Engineer: Which surface does this minibinder cover on its target, a DUF3861 family protein from Desulfovibrionaceae?
Target sequence: MTKHSYTVTVDEAGEAGRRLVFPMHSHDDIMLLAEKAGADDPNNLRLLLGVKLLGGILLEDRDDPLYTNFRHHFAAFMQAIKARRKQDQPQTAP
Starting binder: MLKEIVEKFKELLKSEKFKKKSKEEKEFLEEIYKKAKEEEEDLKKEPDDFFRSFSISYLAFVIEGGMEINGYKKEDFEEVQKIIKELRENA

Here is the predicted structure of the unmutated complex.
């Protein structure tokens, strides 16, 4: 079912150069979505990756009480993101 | 995938199990159906990869989150549980 496997790498800037590395799996082509999110504002990439990482956890870890009653709020947030993206797109008629 | 999910909800709303649900439970199921239809229609009009990537997981969160908030038991919503399973397996 998962079509894509990714390695997420966070590289600390400067000479210290510490690195975090962890896997991420998604049904989505995240590289394509990043192109479509728009590179001119880094918050677009931050939002995309944050939602995908957290959403993946919420889908996989159904029993952790940390997330109790949060899925409802996350769904509302995802809907808000969708609504904003519709506003910002150059619109072609249906 | 979304078309099939929408059809499954459509059939659920016609079923005898649905007719036996309380007013509040019926309203919950009708709202989920409406949201699933809205997602399907959005993808038909504008097949945006961003919207597609969110629709499956979004619906899973709407349904499970809604059941949590309302205190519904999984055993009372067997057909909904089958739909949730399908959504999770394809998210």
């Amino acid at each position: 079912m998962t079509k894509h496997s990714y390695t997420v790498t966070v590289d600390e800037a400067g000479e210290a150069g510490r690195r975090l590395v962890f896997p991420m799996h998604s049904h989505d082509d995240i590289m394509l979505l990043a192109e479509k999110a728009g590179a001119d504002d880094p918050n677009n990439l931050r939002l995309l990756l944050g939602v995908k990482l957290l959403g993946g956890i919420l889908l996989e870890d159904r029993d952790d009480p940390l997330y109790t009653n949060f899925r409802h709020h996350f769904a509302a947030f995802m809907q808000a993101i969708k609504a904003r993206r519709k506003q910002d797109q150059p619109q072609t008629a249906p | 995938m979304l078309k099939e999910i929408v059809e499954k909800f459509k059939e659920l709303l016609k079923s005898e199990k649905f007719k036996k649900k309380s007013k509040e439970e019926k309203e919950f199921l009708e709202e989920i159906y409406k949201k699933a239809k809205e997602e399907e229609e959005d993808l038909k009009k504008e097949p945006d990869d961003f919207f597609r990537s969110f629709s499956i997981s979004y619906l899973a969160f709407v349904i499970e989150g809604g059941m949590e908030i309302n205190g519904y038991k999984k055993e009372d919503f067997e057909e909904v549980q089958k739909i949730i399973k399908e959504l999770r397996e394809n998210a």

Analyst: A mostly helical face, where a hydrophobic patch around target Val51, Met78 and Ile81 is bordered by basic residues, including Arg62, Arg71, Lys82 and Arg85. The binder's fourth helix makes most of the contacts. Plausible as they may seem, all the structures and binding effects here are computed, not measured.

Engineer: What do Glu39Leu, Glu46Met and Ser53Gly do together? Binder Glu39 forms a salt bridge with target Lys82, Glu46 grazes target Gln89, and Ser53 hydrogen-bonds to target Lys52.

Analyst: Predicted binding is much weaker, and the starting design stays the parent. No reliable pose emerges. Losing polar contacts and putting a flexible glycine in a helix could both contribute.

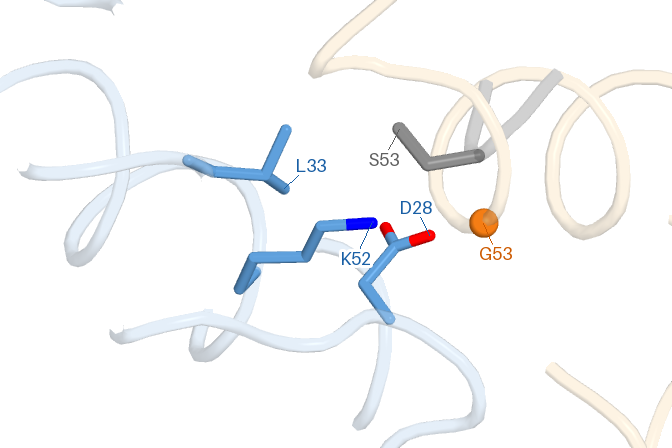
Ser53Gly near target Asp28, Leu33 and Lys52, with the old side chain gray, the new one orange and target residues blue. The close-ups each come from a single predicted structure, whose polar contacts are dashed; only those that persist from model to model count as bonds in the text.

Engineer: How about Phe51Asp with Arg88Ser? Phe51 lies against target Lys82, Arg85 and Lys86, and Arg88 against the like-charged target Arg62.

Analyst: This mutant comes out far ahead in the prediction and becomes the parent. Asp51 forms salt bridges with target Arg85 and Lys86, while Ser88 just brushes target Leu59. An acid probably suits that basic cluster better than a ring, though the two changes share the credit.

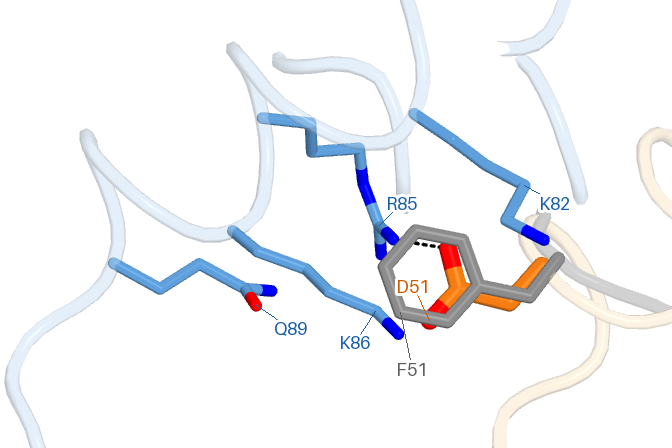
Phe51Asp beside target Lys82, Arg85 and Lys86.

Engineer: And Phe61Asn, Lys74Arg and Ser88Arg? Phe61 touches target Leu58, Leu59, Phe74 and Met78, among others. Lys74 pairs with target Asp63, and Ser88 skims target Leu59.

Analyst: Predicted binding is stronger, so all three carry forward. Arg74 keeps the Asp63 salt bridge and hydrogen-bonds to the backbone of target Arg62. The restored Arg88 bonds to the target's Leu59 backbone and pairs with its Glu60. These additions may offset the reduced packing of Asn61, which rests on target Arg71 and Ala75.

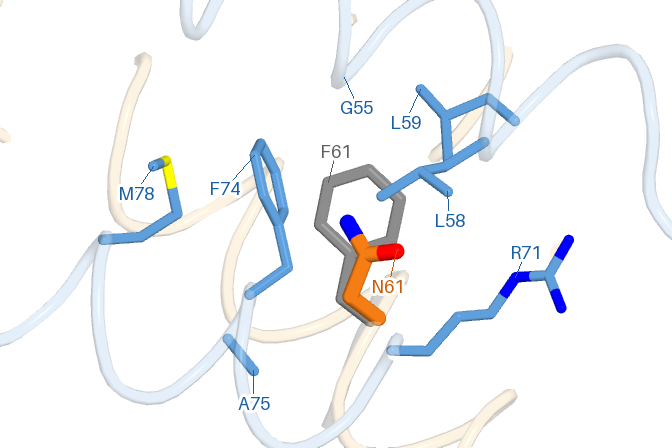
Phe61Asn among target Leu58, Leu59, Arg71, Phe74 and Met78.

Engineer: What happens with Phe50Tyr and Asp51Leu? Phe50 nestles among target Leu33, Lys36, Ala37, Ile81 and Arg85, and Asp51 pairs with that arginine.

Analyst: The mutant falls far behind the parent in the prediction, with no dependable pose. Leucine cannot form the salt bridge, and tyrosine's hydroxyl may fit poorly in a largely nonpolar site.

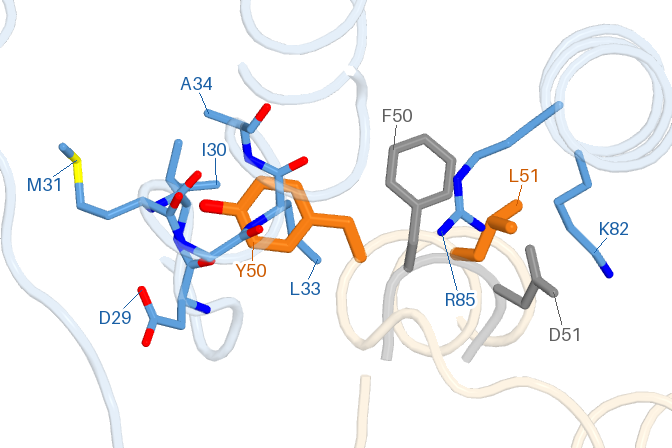
Phe50Tyr and Asp51Leu laid onto the parent's pose, near target Leu33, Lys82 and Arg85.

Engineer: Take Asp48Asn with Asn61Asp. Asp48 forms a salt bridge with target Arg85, while Asn61 contacts target Arg71 and Ala75.

Analyst: Predicted binding is far weaker, and the pose is uncertain. Although net charge is unchanged, an acid leaves a basic partner and appears beside hydrophobic residues, where shedding water is probably costly.

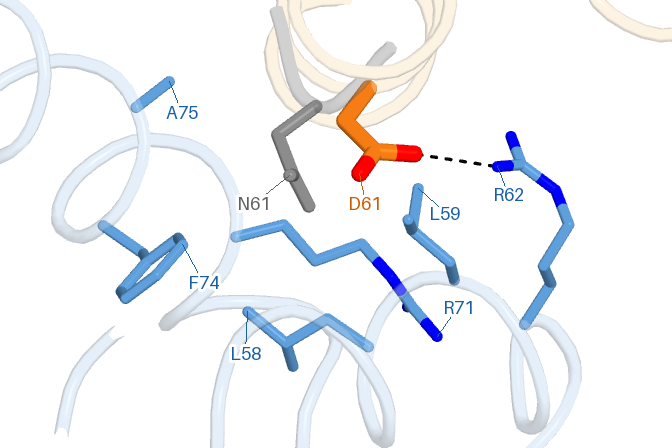
Asn61Asp near target Leu58, Leu59, Arg71 and Phe74.

Engineer: What about Asp51Thr and Gln81Glu? Asp51 pairs with target Arg85, and Gln81 hydrogen-bonds to target Arg62.

Analyst: They come out far behind in the prediction, again without a trustworthy pose. Threonine, like leucine, removes the charge at binder position 51. That is a plausible cost, but Glu81 cannot be excluded.

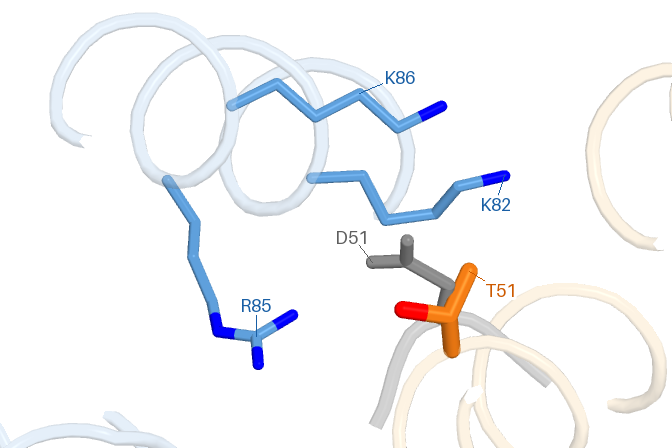
Asp51Thr laid onto the parent's pose, beside target Lys82, Arg85 and Lys86.

Engineer: How do Asp49Pro and Ala91Asn fare? Asp49 touches target Leu32 and Lys36, and Ala91 hydrogen-bonds through its backbone to target His27.

Analyst: Predicted binding is essentially unchanged, and the parent stays. Pro49 touches the same residues, and Asn91 keeps a backbone bond to His27 while reaching target Leu59. Proline is probably tolerated because it sits at the start of the helix.

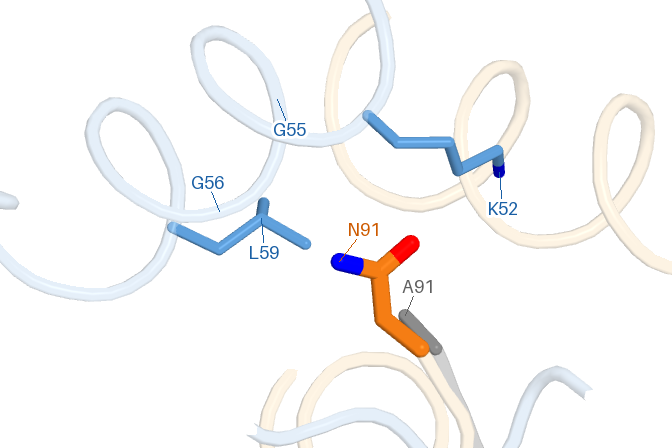
Ala91Asn near target Lys52, Gly55, Gly56 and Leu59.

Engineer: And Glu39Phe with Arg88Gln? Glu39 bonds to target Gln79 and Lys82. Arg88 contacts target Leu59, Glu60 and Arg62.

Analyst: This pair comes out behind in the prediction. Phe39 merely leans on Gln79, and Gln88 keeps only the Leu59 contacts. The salt bridges to target Lys82 and Glu60 are gone, which may explain the drop.

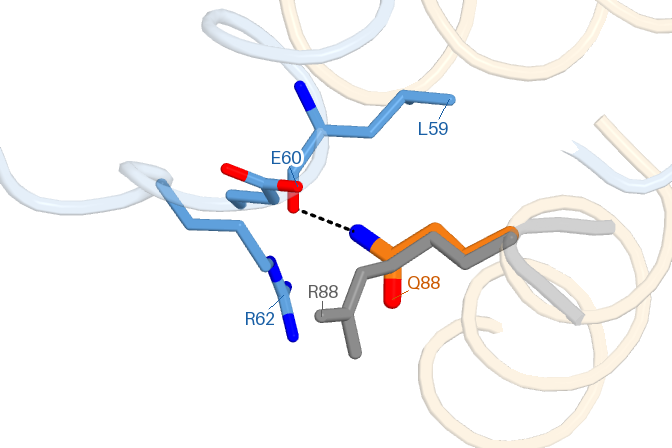
Arg88Gln beside target Leu59, Glu60 and Arg62.

Engineer: Consider Phe54Trp and Ala60Gly. Phe54 sits among target Leu48, Val51, Lys52, Met78, Ile81 and Lys82, while Ala60 grazes target Leu59.

Analyst: Predicted binding is much weaker. Trp54 hydrogen-bonds to the Met78 backbone but loses Leu48, Lys52 and Lys82, and binder Phe50 slips off target Ala37 and Ile81. The larger ring seems to fit badly, and Gly60, still grazing Leu59, may loosen the helix.

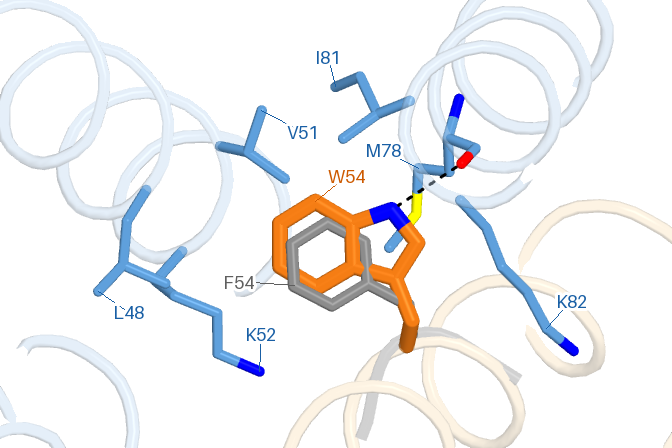
Phe54Trp among target Leu48, Val51, Met78 and Ile81.

Engineer: What of Ser57Val, Glu89His and Asn90Tyr? Ser57 touches target Met78, Glu89's backbone bonds to target His27, and Asn90 rests on target Met1.

Analyst: The prediction puts them behind the parent. Val57 adds target Phe74 and Tyr90 leans on His27, but His89 loses its backbone bond, and binder Ala91 also loses one to His27. The added packing apparently does not make up for that.

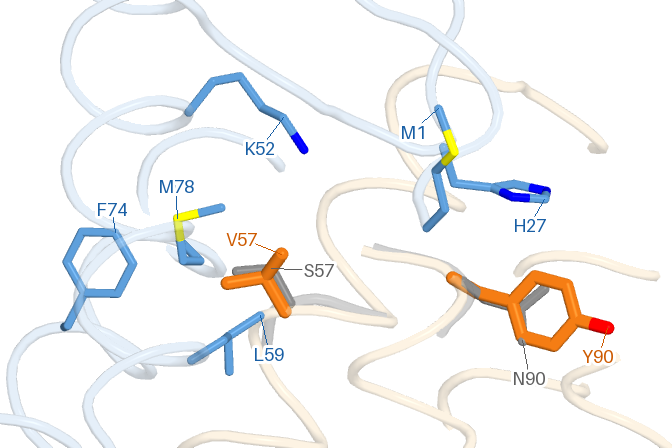
Ser57Val and Asn90Tyr with target Met1, His27, Phe74 and Met78.

Engineer: Suppose the changes are Phe50Val, Phe54Asp and Glu68Asp. The two rings cover the target from Leu33 across to Ile81, and Glu68 pairs with target Arg71.

Analyst: Predicted binding is far weaker. Val50 makes no lasting contact. Asp54 pairs with target Lys52 and Arg85 but sits near the like-charged target Asp28, while Asp68 keeps its salt bridge. New charge pairs seem a poor substitute for covering the hydrophobic patch.

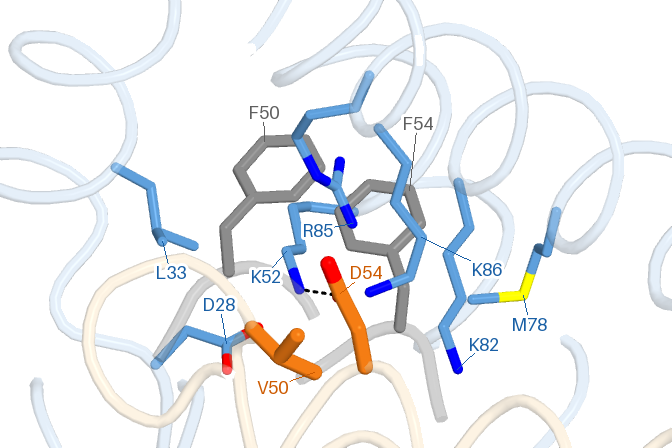
Phe54Asp and Phe50Val near target Asp28, Leu33, Lys52 and Arg85.

Engineer: How about Glu64Trp and Ile69Ser? Glu64 pairs with target Arg62 and touches target Arg71. Ile69 lies against target His72.

Analyst: The mutant comes out about level in the prediction, so the parent is kept. Trp64 spreads over target Leu59, Glu60 and Arg71. Ser69 hardly reaches His72, but the binder backbone at Gly65 and Gly66 now bonds to it. Gains and losses may cancel.

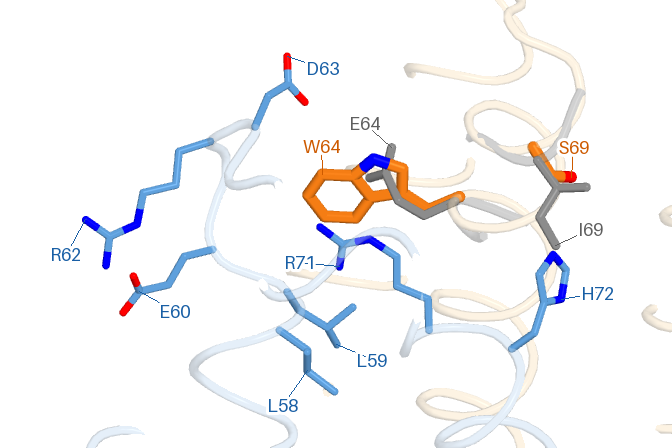
Glu64Trp and Ile69Ser with target Leu59, Arg62, Arg71 and His72.

Engineer: And Asp49Phe with Asn90Lys? Asp49 contacts target Leu32 and Lys36, and Asn90 contacts target Met1.

Analyst: In the prediction they land far behind. Phe49 adds target Leu33, but Lys90 only skims target His27 and Asp28. Binder Phe50 loses target Ile81, and Phe54 loses target Lys52, so the extra ring may disturb how its neighbors sit.

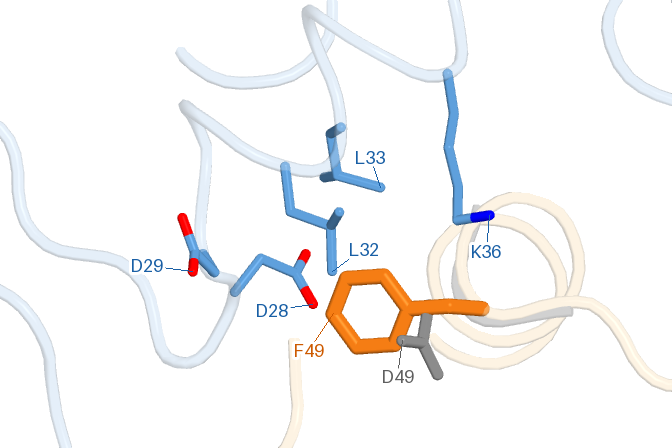
Asp49Phe beside target Leu32, Leu33 and Lys36.

Engineer: What do Phe54Ser and Arg88Ala do? Phe54 covers the patch around target Val51 and Met78, while Arg88 engages target Leu59, Glu60 and Arg62.

Analyst: Predicted binding is much weaker. Ser54 offers only a hydrogen bond to target Lys52, and Ala88 only touches Leu59. An earlier parent tolerates serine at binder position 88, so the lost ring is the likelier cause.

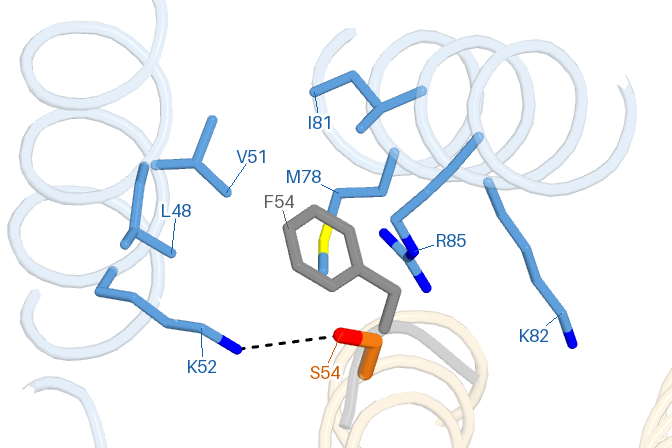
Phe54Ser among target Val51, Lys52, Met78 and Ile81.

Engineer: What about Ile32Leu and Asp49Glu? Binder Ile32 has no steady contact with the target, and Asp49 touches target Leu32 and Lys36.

Analyst: This mutant comes out ahead in the prediction and becomes the parent. The binder's new Leu32 also stays off the target, and Glu49 touches only target Leu32. The contacts do not explain the gain, though both new residues generally favor helices more than the old ones.

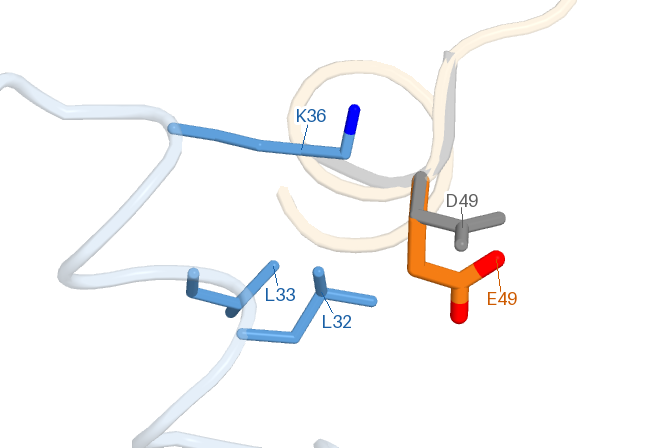
Asp49Glu beside target Leu32, Leu33 and Lys36.

Engineer: Take Gly65Asn with Arg88Tyr. Gly65 grazes target Arg71. Arg88 lies against target Leu59 and Arg62 and bonds to the Leu59 backbone.

Analyst: Predicted binding is far weaker. Asn65 touches target His72, and Tyr88 keeps the packing but hydrogen-bonds to Arg62 instead. Binder Glu64 and Glu68 lose their packing against target Arg71, and Ile69 leaves His72, suggesting that a side chain at position 65 crowds this end of the helix.

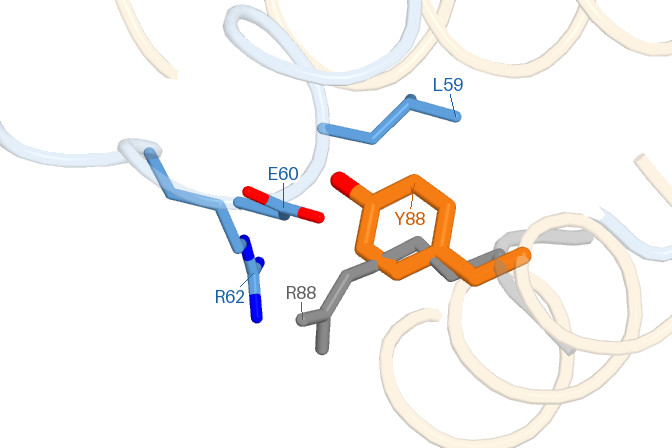
Arg88Tyr beside target Leu59, Glu60 and Arg62.

Engineer: And Glu39Asp with Tyr58Pro? Glu39 bonds to target Gln79 and Lys82, and Tyr58 rests on target Ala75 and Gln79.

Analyst: The prediction leaves this pair far behind. Asp39 keeps the salt bridge but loses Gln79. Pro58 retains tyrosine's partners and adds target Met78, yet a mid-helix proline breaks backbone hydrogen bonding and probably distorts the main binding helix.

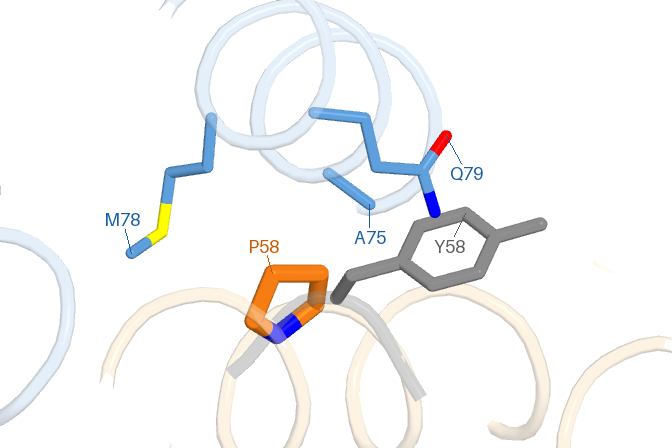
Tyr58Pro beside target Ala75, Met78 and Gln79.

Engineer: Which design is best overall?

Analyst: The one carrying Ile32Leu, Asp49Glu, Phe51Asp, Phe61Asn and Lys74Arg. Its modelled interface is confident, and its predicted binding is far stronger than the starting design's.
Final binder: MLKEIVEKFKELLKSEKFKKKSKEEKEFLEELYKKAKEEEEDLKKEPDEFDRSFSISYLANVIEGGMEINGYKREDFEEVQKIIKELRENA

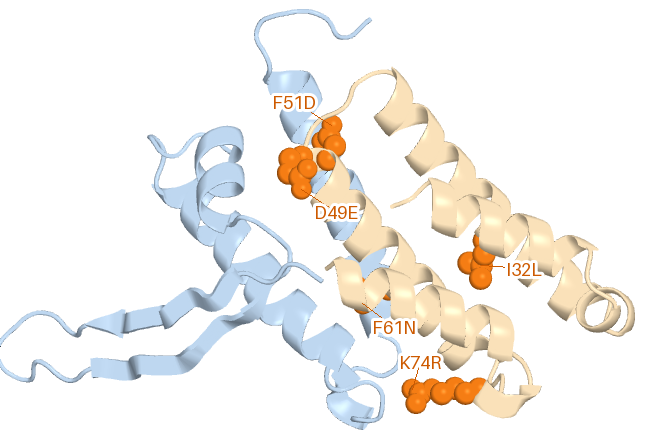
The whole final complex, with the target pale blue, the binder pale orange and side chains that differ from the start as orange spheres.

Engineer: So what does this target want from a binder?

Analyst: Every mutant combines changes, so single positions are judged by inference. The predictions favor phenylalanines at binder positions 50 and 54, covering the patch around target Leu33, Val51, Met78 and Ile81, with Tyr58 alongside. They favor acids facing the basic rim: binder Glu39 at target Lys82, Asp48 and Asp51 at Arg85, and Glu68 at Arg71. They also favor a neutral asparagine at binder position 61, arginines at 74 and 88 reaching the target backbone at Arg62 and Leu59, and a tail that bonds to target His27. Binder positions 64 and 69 look more flexible in what they accept.

The predictions argue against resizing the two central rings or making them polar, removing the acids at 39, 48 and 51, adding an acid at 61, enlarging Gly65, and putting glycine or proline in the middle of the binding helix.